Researcher: What surface does this nanobody cover on its target, a bacterial protein known simply as conserved protein?

The target sequence is: MGCMSETTVTKNDQQSRYEAYIGGELAGFAEFRREGDVIVMPHTETFEAFSGKGVGSALARFALDDIACQNLSVRPDCTFIKGWLDKHPDHPVNVI

The starting nanobody is: QWQLVESGGGLVQAGGSLRLSCTASGFTGSIYIAGWYRQTAGNEREWVALISSDGHAFYADSVKGRFTISRDNAKNTVYLQMNSLKPEDTAVYYCTAYFPDSRGRLYEYWGQGTPVTVSS

Modeller: It covers a helix face, a neighbouring strand and loops near both ends of the chain. All structures and binding outcomes here are computed, not measured. Numbering runs sequentially along each chain, without an antibody scheme.

Researcher: The first step mutates the binder's Arg105 to Leu, in CDR3. The arginine hydrogen-bonds to target Thr10, touches Asn12 and forms a salt bridge with Glu19. Is binding impaired?

Modeller: No, it's predicted to be preserved. Leucine keeps only a contact with Thr10, so the salt bridge seems dispensable. The start remains the working design, which changes only when a mutation improves on it.

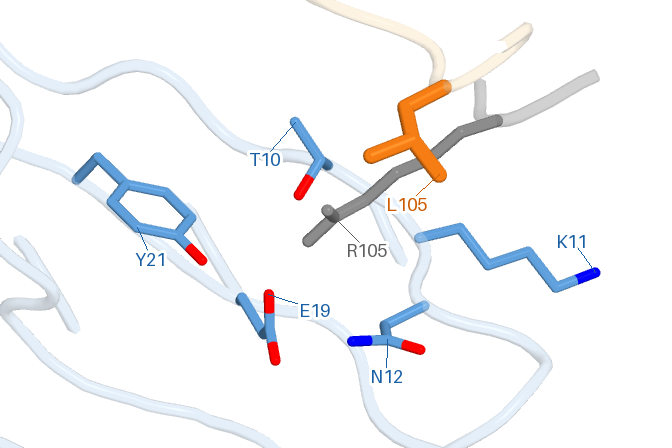
Arg105 to Leu near target Thr10, Asn12 and Glu19, with the old side chain gray, the new one orange and target residues blue. The close-ups each come from a single predicted structure, whose polar contacts are dashed; the discussion ignores those that don't recur across predictions.

Researcher: Tyr107, also in CDR3, rests on target Thr10. Where does Tyr107 to Glu land relative to the working design?

Modeller: Below it, in the predictions. Glutamate touches target Thr8 and Thr10, but binder Arg105 and Leu106 lose their hydrogen bonds to Thr10. An aromatic ring may seat this loop better.

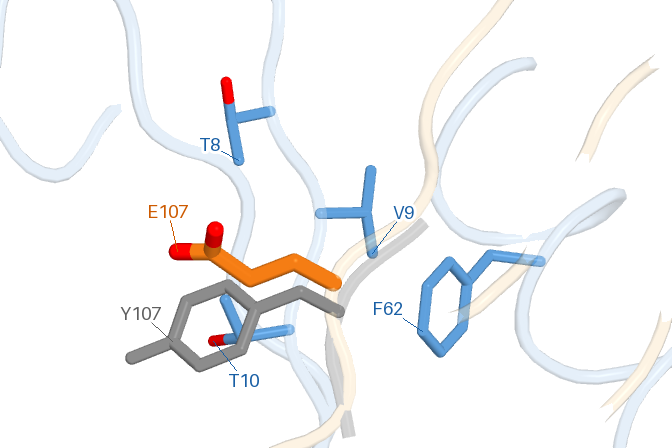
Tyr107 to Glu beside target Thr8 and Thr10.

Researcher: Predict the consequence of Arg105 to Tyr, again replacing the partner of target Thr10, Asn12 and Glu19.

Modeller: Engagement is expected to stay about the same. Tyrosine lies against Thr10 and hydrogen-bonds to Asn12, perhaps offsetting the bonds lost.

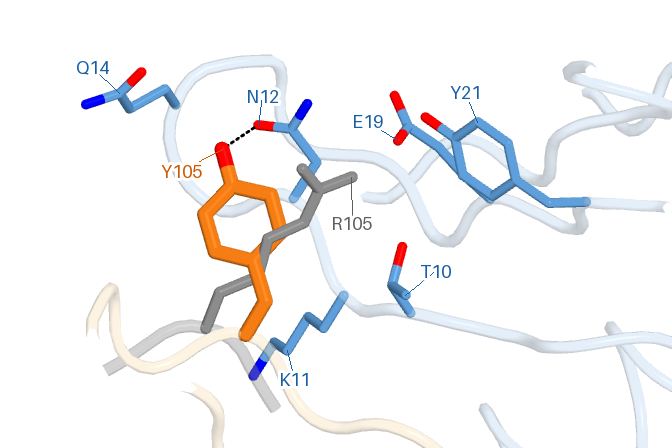
Arg105 to Tyr near target Thr10, Asn12 and Glu19.

Researcher: Is binding impaired by taking that same Arg105 to Gln?

Modeller: No, predicted binding holds. Glutamine hydrogen-bonds to target Thr10 and touches Lys11. This position apparently needs no positive charge, though arginine stays.

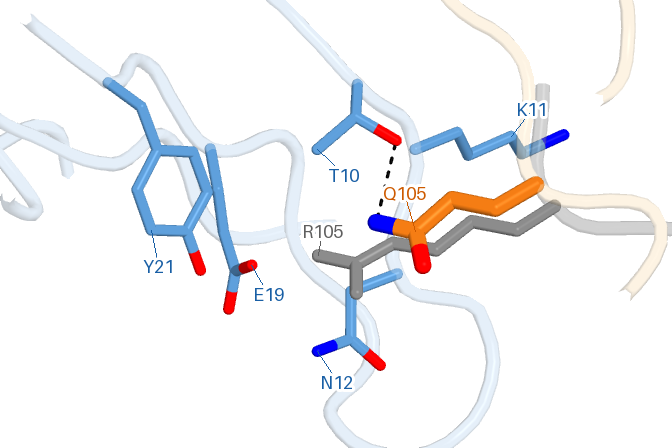
Arg105 to Gln near target Thr10, Lys11 and Glu19.

Researcher: In CDR2, Phe58 contacts target Cys69 and Pro92. Where does Phe58 to Tyr land?

Modeller: On par, as modelled. Tyrosine loses Cys69 but keeps Pro92, and retaining the ring may be enough.

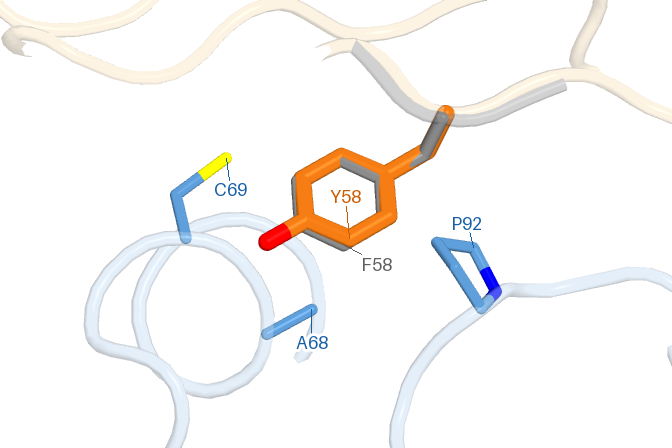
Phe58 to Tyr beside target Cys69 and Pro92.

Researcher: Leu50, in CDR2, sits against target Asp65, Cys69 and Pro92. What should Leu50 to Gln do to engagement?

Modeller: Weaken it greatly, by prediction. No reliable bound arrangement emerges, so I can only infer that a longer, polar side chain suits this spot poorly.

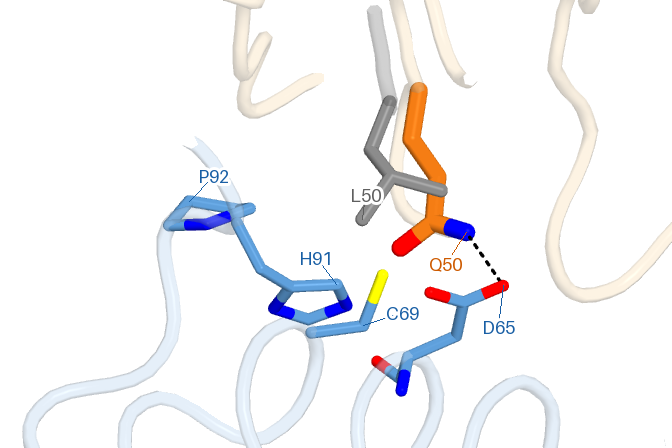
Leu50 to Gln with target Asp65, Cys69 and Pro92.

Researcher: Ile33, in CDR1, touches target Cys69. Does Ile33 to Asn impair binding?

Modeller: No, modelled binding is preserved. Asparagine still reaches Cys69, suggesting that this contact needn't be hydrophobic. Isoleucine stays.

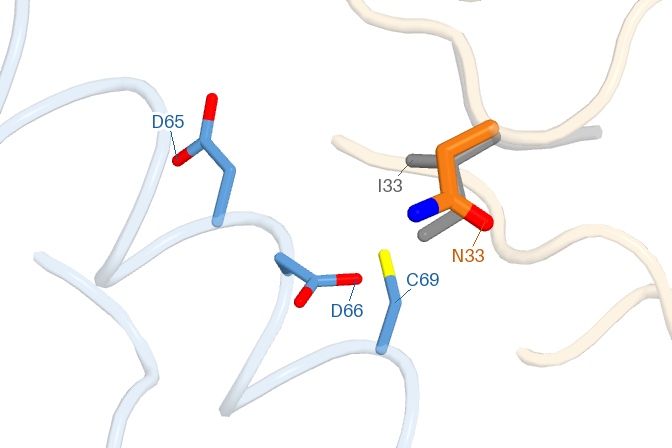
Ile33 to Asn near target Asp65, Asp66 and Cys69.

Researcher: Back at the leucine against target Asp65, Cys69 and Pro92, where does Leu50 to Phe land?

Modeller: Below the working design, as computed. The ring keeps Asp65 and Cys69 but loses Pro92, and binder Trp47 and Phe58 change partners. The extra bulk probably displaces its neighbours.

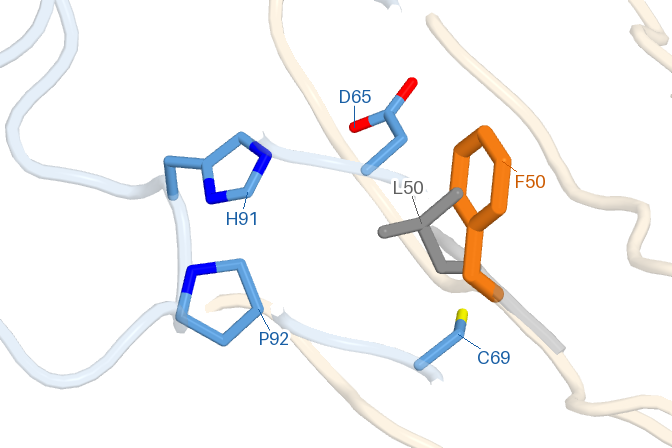
Leu50 to Phe with target Asp65, Cys69 and Pro92.

Researcher: Ser52, in CDR2, also meets target Cys69. Predict the consequence of Ser52 to Val.

Modeller: Weaker engagement is expected. The variant can't be placed with confidence, so contacts offer no explanation, but a branched side chain may lack room.

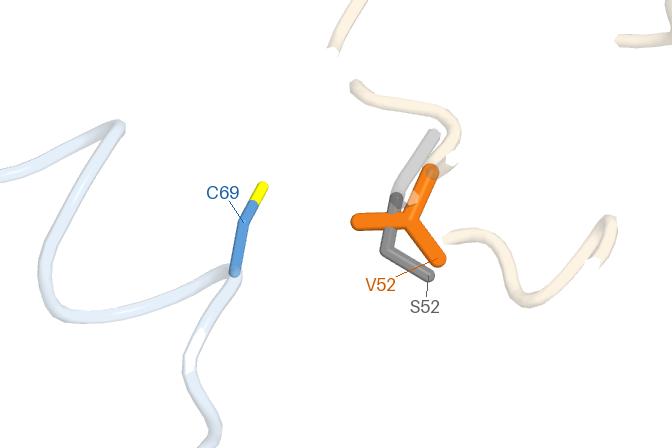
Ser52 to Val beside target Cys69.

Researcher: Is binding impaired by Leu50 to Tyr, at the site facing target Asp65, Cys69 and Pro92?

Modeller: Yes, severely, the prediction says. There's no trustworthy pose to inspect, though crowding would fit the phenylalanine result too.

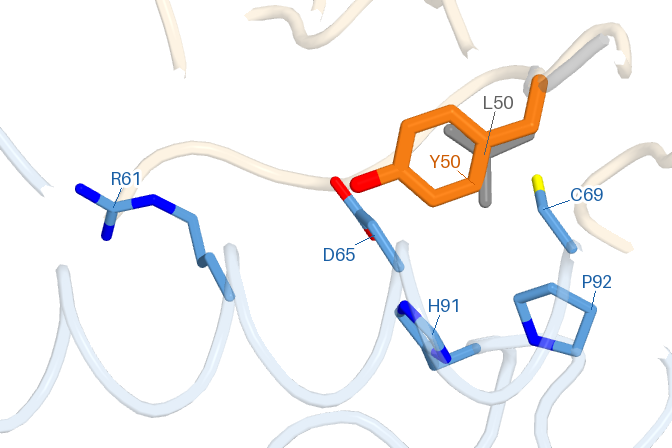
Leu50 to Tyr, laid onto the earlier design's pose, near target Asp65, Cys69 and Pro92.

Researcher: Leu106, in CDR3, touches target Phe62, and its backbone hydrogen-bonds to Thr10 and Lys11. Where does Leu106 to Asn land?

Modeller: Above the working design in the predictions, so it's carried forward. Asparagine keeps Phe62 and bonds to the backbone of target Val9 through both its own backbone and its side chain. The pose shifts: binder Tyr32 gains target Phe62 and Asp66, while binder Tyr37 lets go of Arg61 and Asp65. The amide probably helps anchor the loop along the strand.

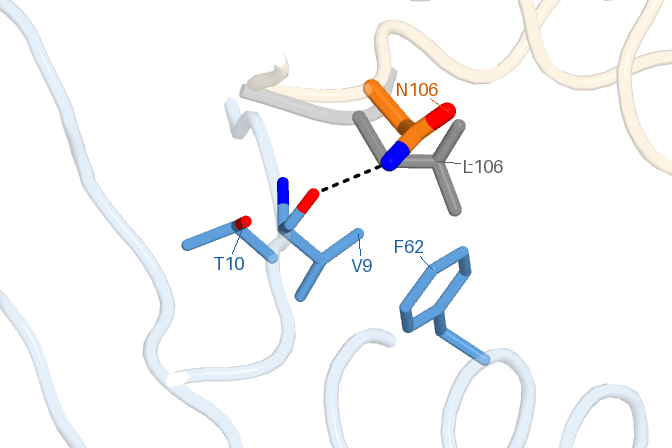
Leu106 to Asn near target Val9, Thr10 and Phe62, with the old binder laid onto the new pose.

Researcher: In that design, Tyr109 of CDR3 lies against target Met4. What does Tyr109 to Ala mean for engagement?

Modeller: It's predicted to strengthen, and the mutation is kept. Alanine still touches Met4, binder Trp2 now joins it, and binder Arg105 reaches target Thr8. Removing the ring may let the target's N-terminal segment settle closer.

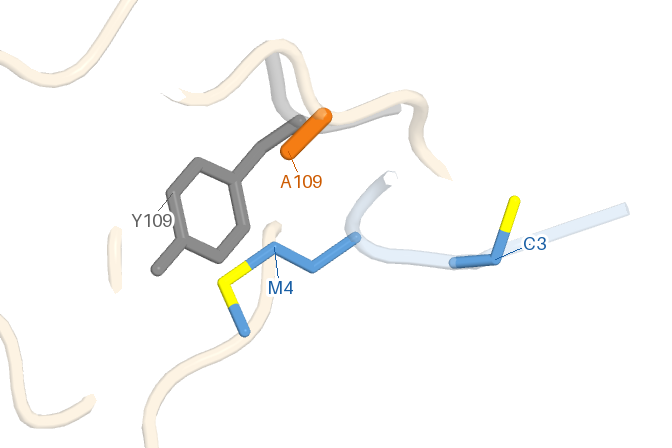
Tyr109 to Ala beside target Cys3 and Met4.

Researcher: Binder Tyr107 now contacts target Met4 and Thr8. Is binding impaired by Tyr107 to Trp?

Modeller: No, it's computed to be about equal, so tyrosine stays. Tryptophan additionally reaches target Ser5 and Glu6, yet either ring seems to suffice.

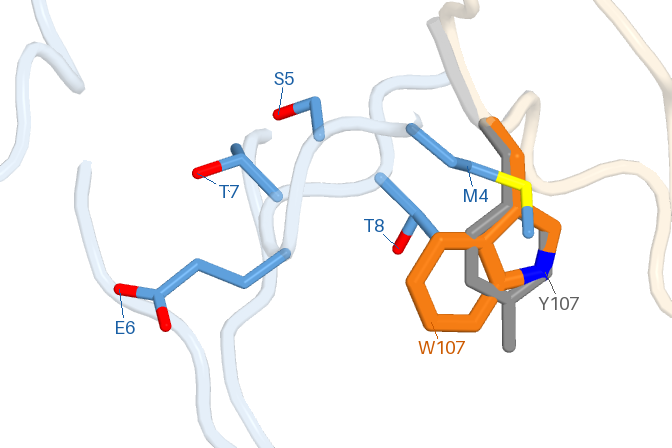
Tyr107 to Trp along target Met4, Ser5, Glu6 and Thr8.

Researcher: Tyr98, in CDR3, lies on target Phe62 and Asp65, hydrogen-bonding to Asp65 and the Phe62 backbone. Where does Tyr98 to Gln land?

Modeller: Lower, as modelled. Glutamine keeps the Phe62 interactions but loses Asp65, and the pose shifts, taking binder Tyr32 off Phe62. Tyrosine's ring and hydroxyl probably hold the binder in place on the helix.

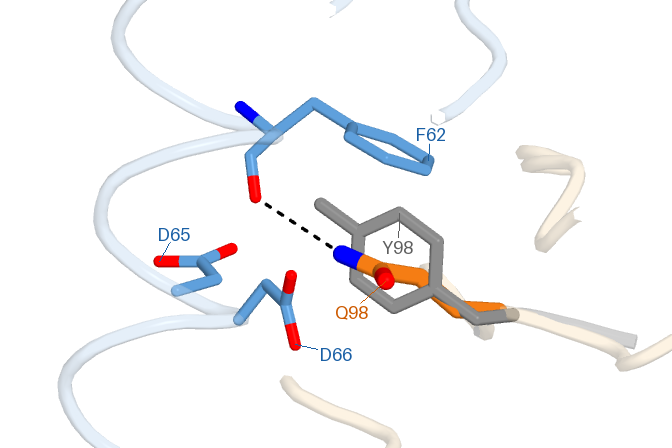
Tyr98 to Gln near target Phe62, Asp65 and Asp66, with the old binder laid onto the new pose.

Researcher: Binder Ser52 still touches target Cys69. Predict the consequence of Ser52 to Met.

Modeller: Much weaker engagement is expected. Methionine contacts Cys69, but binder Leu50 loses it, and binder Tyr98 loses its bond to the target's Phe62 backbone. As with valine, the space seems too tight.

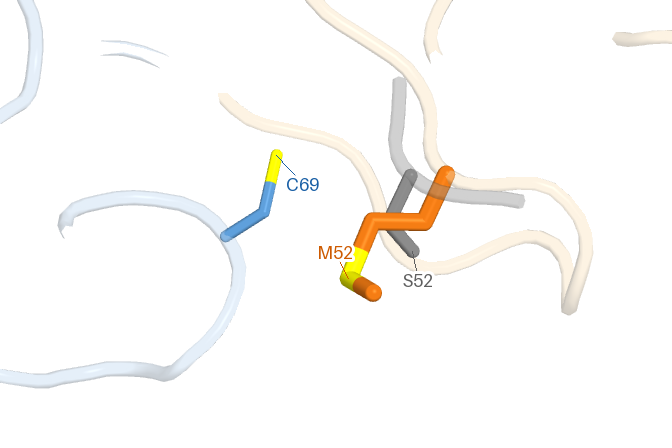
Ser52 to Met beside target Cys69.

Researcher: Phe99, in CDR3, has no consistent contact with the target. Does Phe99 to Leu impair binding?

Modeller: Not at all; predicted binding is enhanced, and leucine joins the working design. It only grazes target Met4, which hardly explains the gain. The effect may be indirect, since binder Tyr37 gains a hydrogen bond to target Arg61 and binder Trp110 settles against target Cys3.

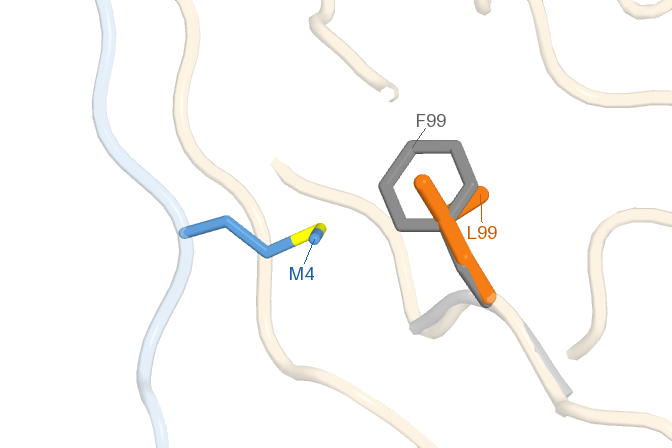
Phe99 to Leu near target Met4.

Researcher: The next step is Asn106 to Val. The asparagine bonds to the target's Val9 backbone and touches Phe62. Where does this variant land?

Modeller: Below the working design, by prediction. Valine touches both residues and keeps the backbone pairing, but its side chain can't hydrogen-bond. That supports the amide as the reason asparagine suits this site.

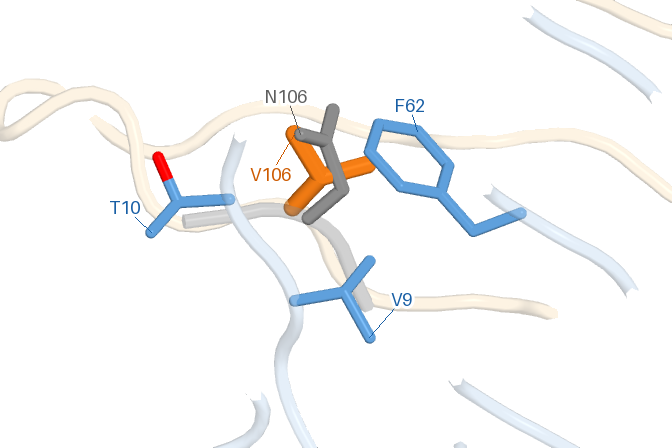
Asn106 to Val near target Val9, Thr10 and Phe62.

Researcher: Binder Ala109 rests on target Met4. What follows for engagement from Ala109 to Pro?

Modeller: A large predicted drop. Proline merely brushes target Cys3, Met4 and Ser5, and binder Glu108 loses its backbone pairing with Ser5. Proline's constrained backbone probably distorts the stretch that runs alongside the target.

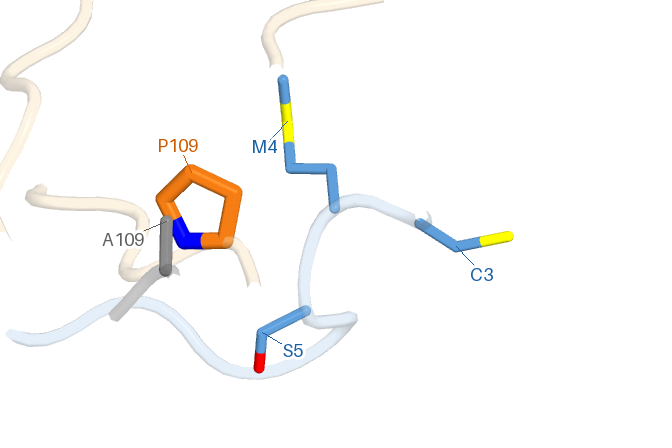
Ala109 to Pro beside target Cys3, Met4 and Ser5.

Researcher: Binder Leu50 now contacts target Asp65 and Cys69. Is binding impaired by Leu50 to Thr?

Modeller: No, it's modelled as preserved, and leucine stays. Threonine makes only glancing contact with target Cys69 and Pro92. In this design at least, avoiding bulk seems to matter more than filling the space.

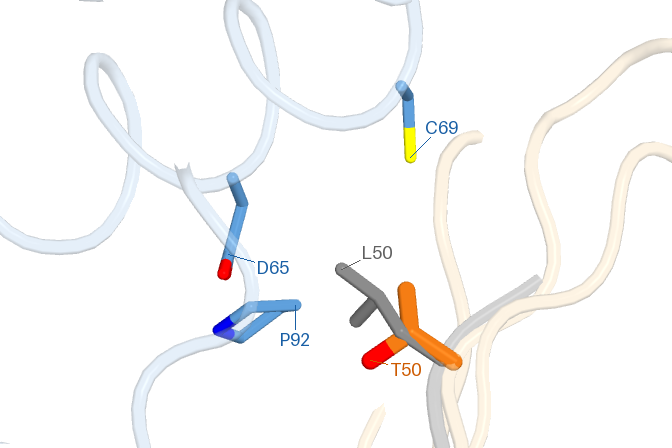
Leu50 to Thr with target Asp65, Cys69 and Pro92.

Researcher: Which design comes out best overall?

Modeller: The one combining Leu106 to Asn, Tyr109 to Ala and Phe99 to Leu. Its predicted binding is far better than the start's, and its interface is modelled with confidence.

Its sequence is: QWQLVESGGGLVQAGGSLRLSCTASGFTGSIYIAGWYRQTAGNEREWVALISSDGHAFYADSVKGRFTISRDNAKNTVYLQMNSLKPEDTAVYYCTAYLPDSRGRNYEAWGQGTPVTVSS

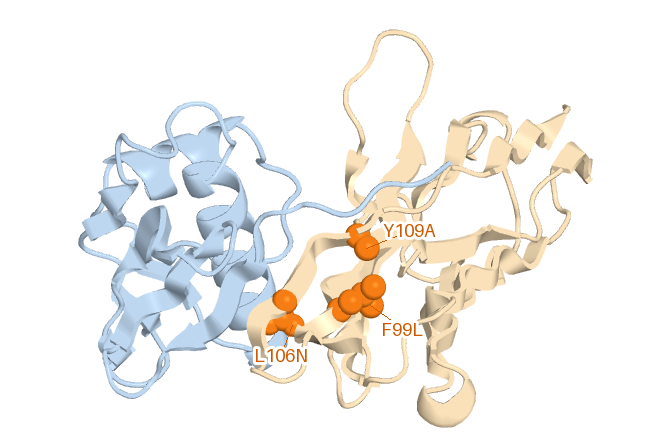
The whole final complex, with the target pale blue, the binder pale orange and side chains that differ from the start as orange spheres.

Researcher: So what does this target want from a binder?

Modeller: The predictions favor a binder that grips the helix while pairing with the backbone of the target's N-terminal region. On the helix, binder Tyr98 and Tyr32 lay their rings against target Phe62 and hydrogen-bond to Asp65 and Asp66 respectively, although Tyr32 is never varied here. Binder Asn106, Glu108 and Trp110 pair with the backbone of target Val9, Ser5 and Cys3. Around that pairing, the favored choices are an amide at binder position 106, an aromatic ring at 107, a small alanine at 109 and leucine over phenylalanine at 99.

Near target Cys69, the predictions favor compact side chains: serine at binder position 52, and leucine or threonine at 50. Positions 33, 58 and 105 tolerate the substitutions tried in the starting design. The things to avoid are rings or glutamine at 50, larger residues at 52, glutamine at 98, aliphatic side chains at 106, glutamate at 107 and proline at 109.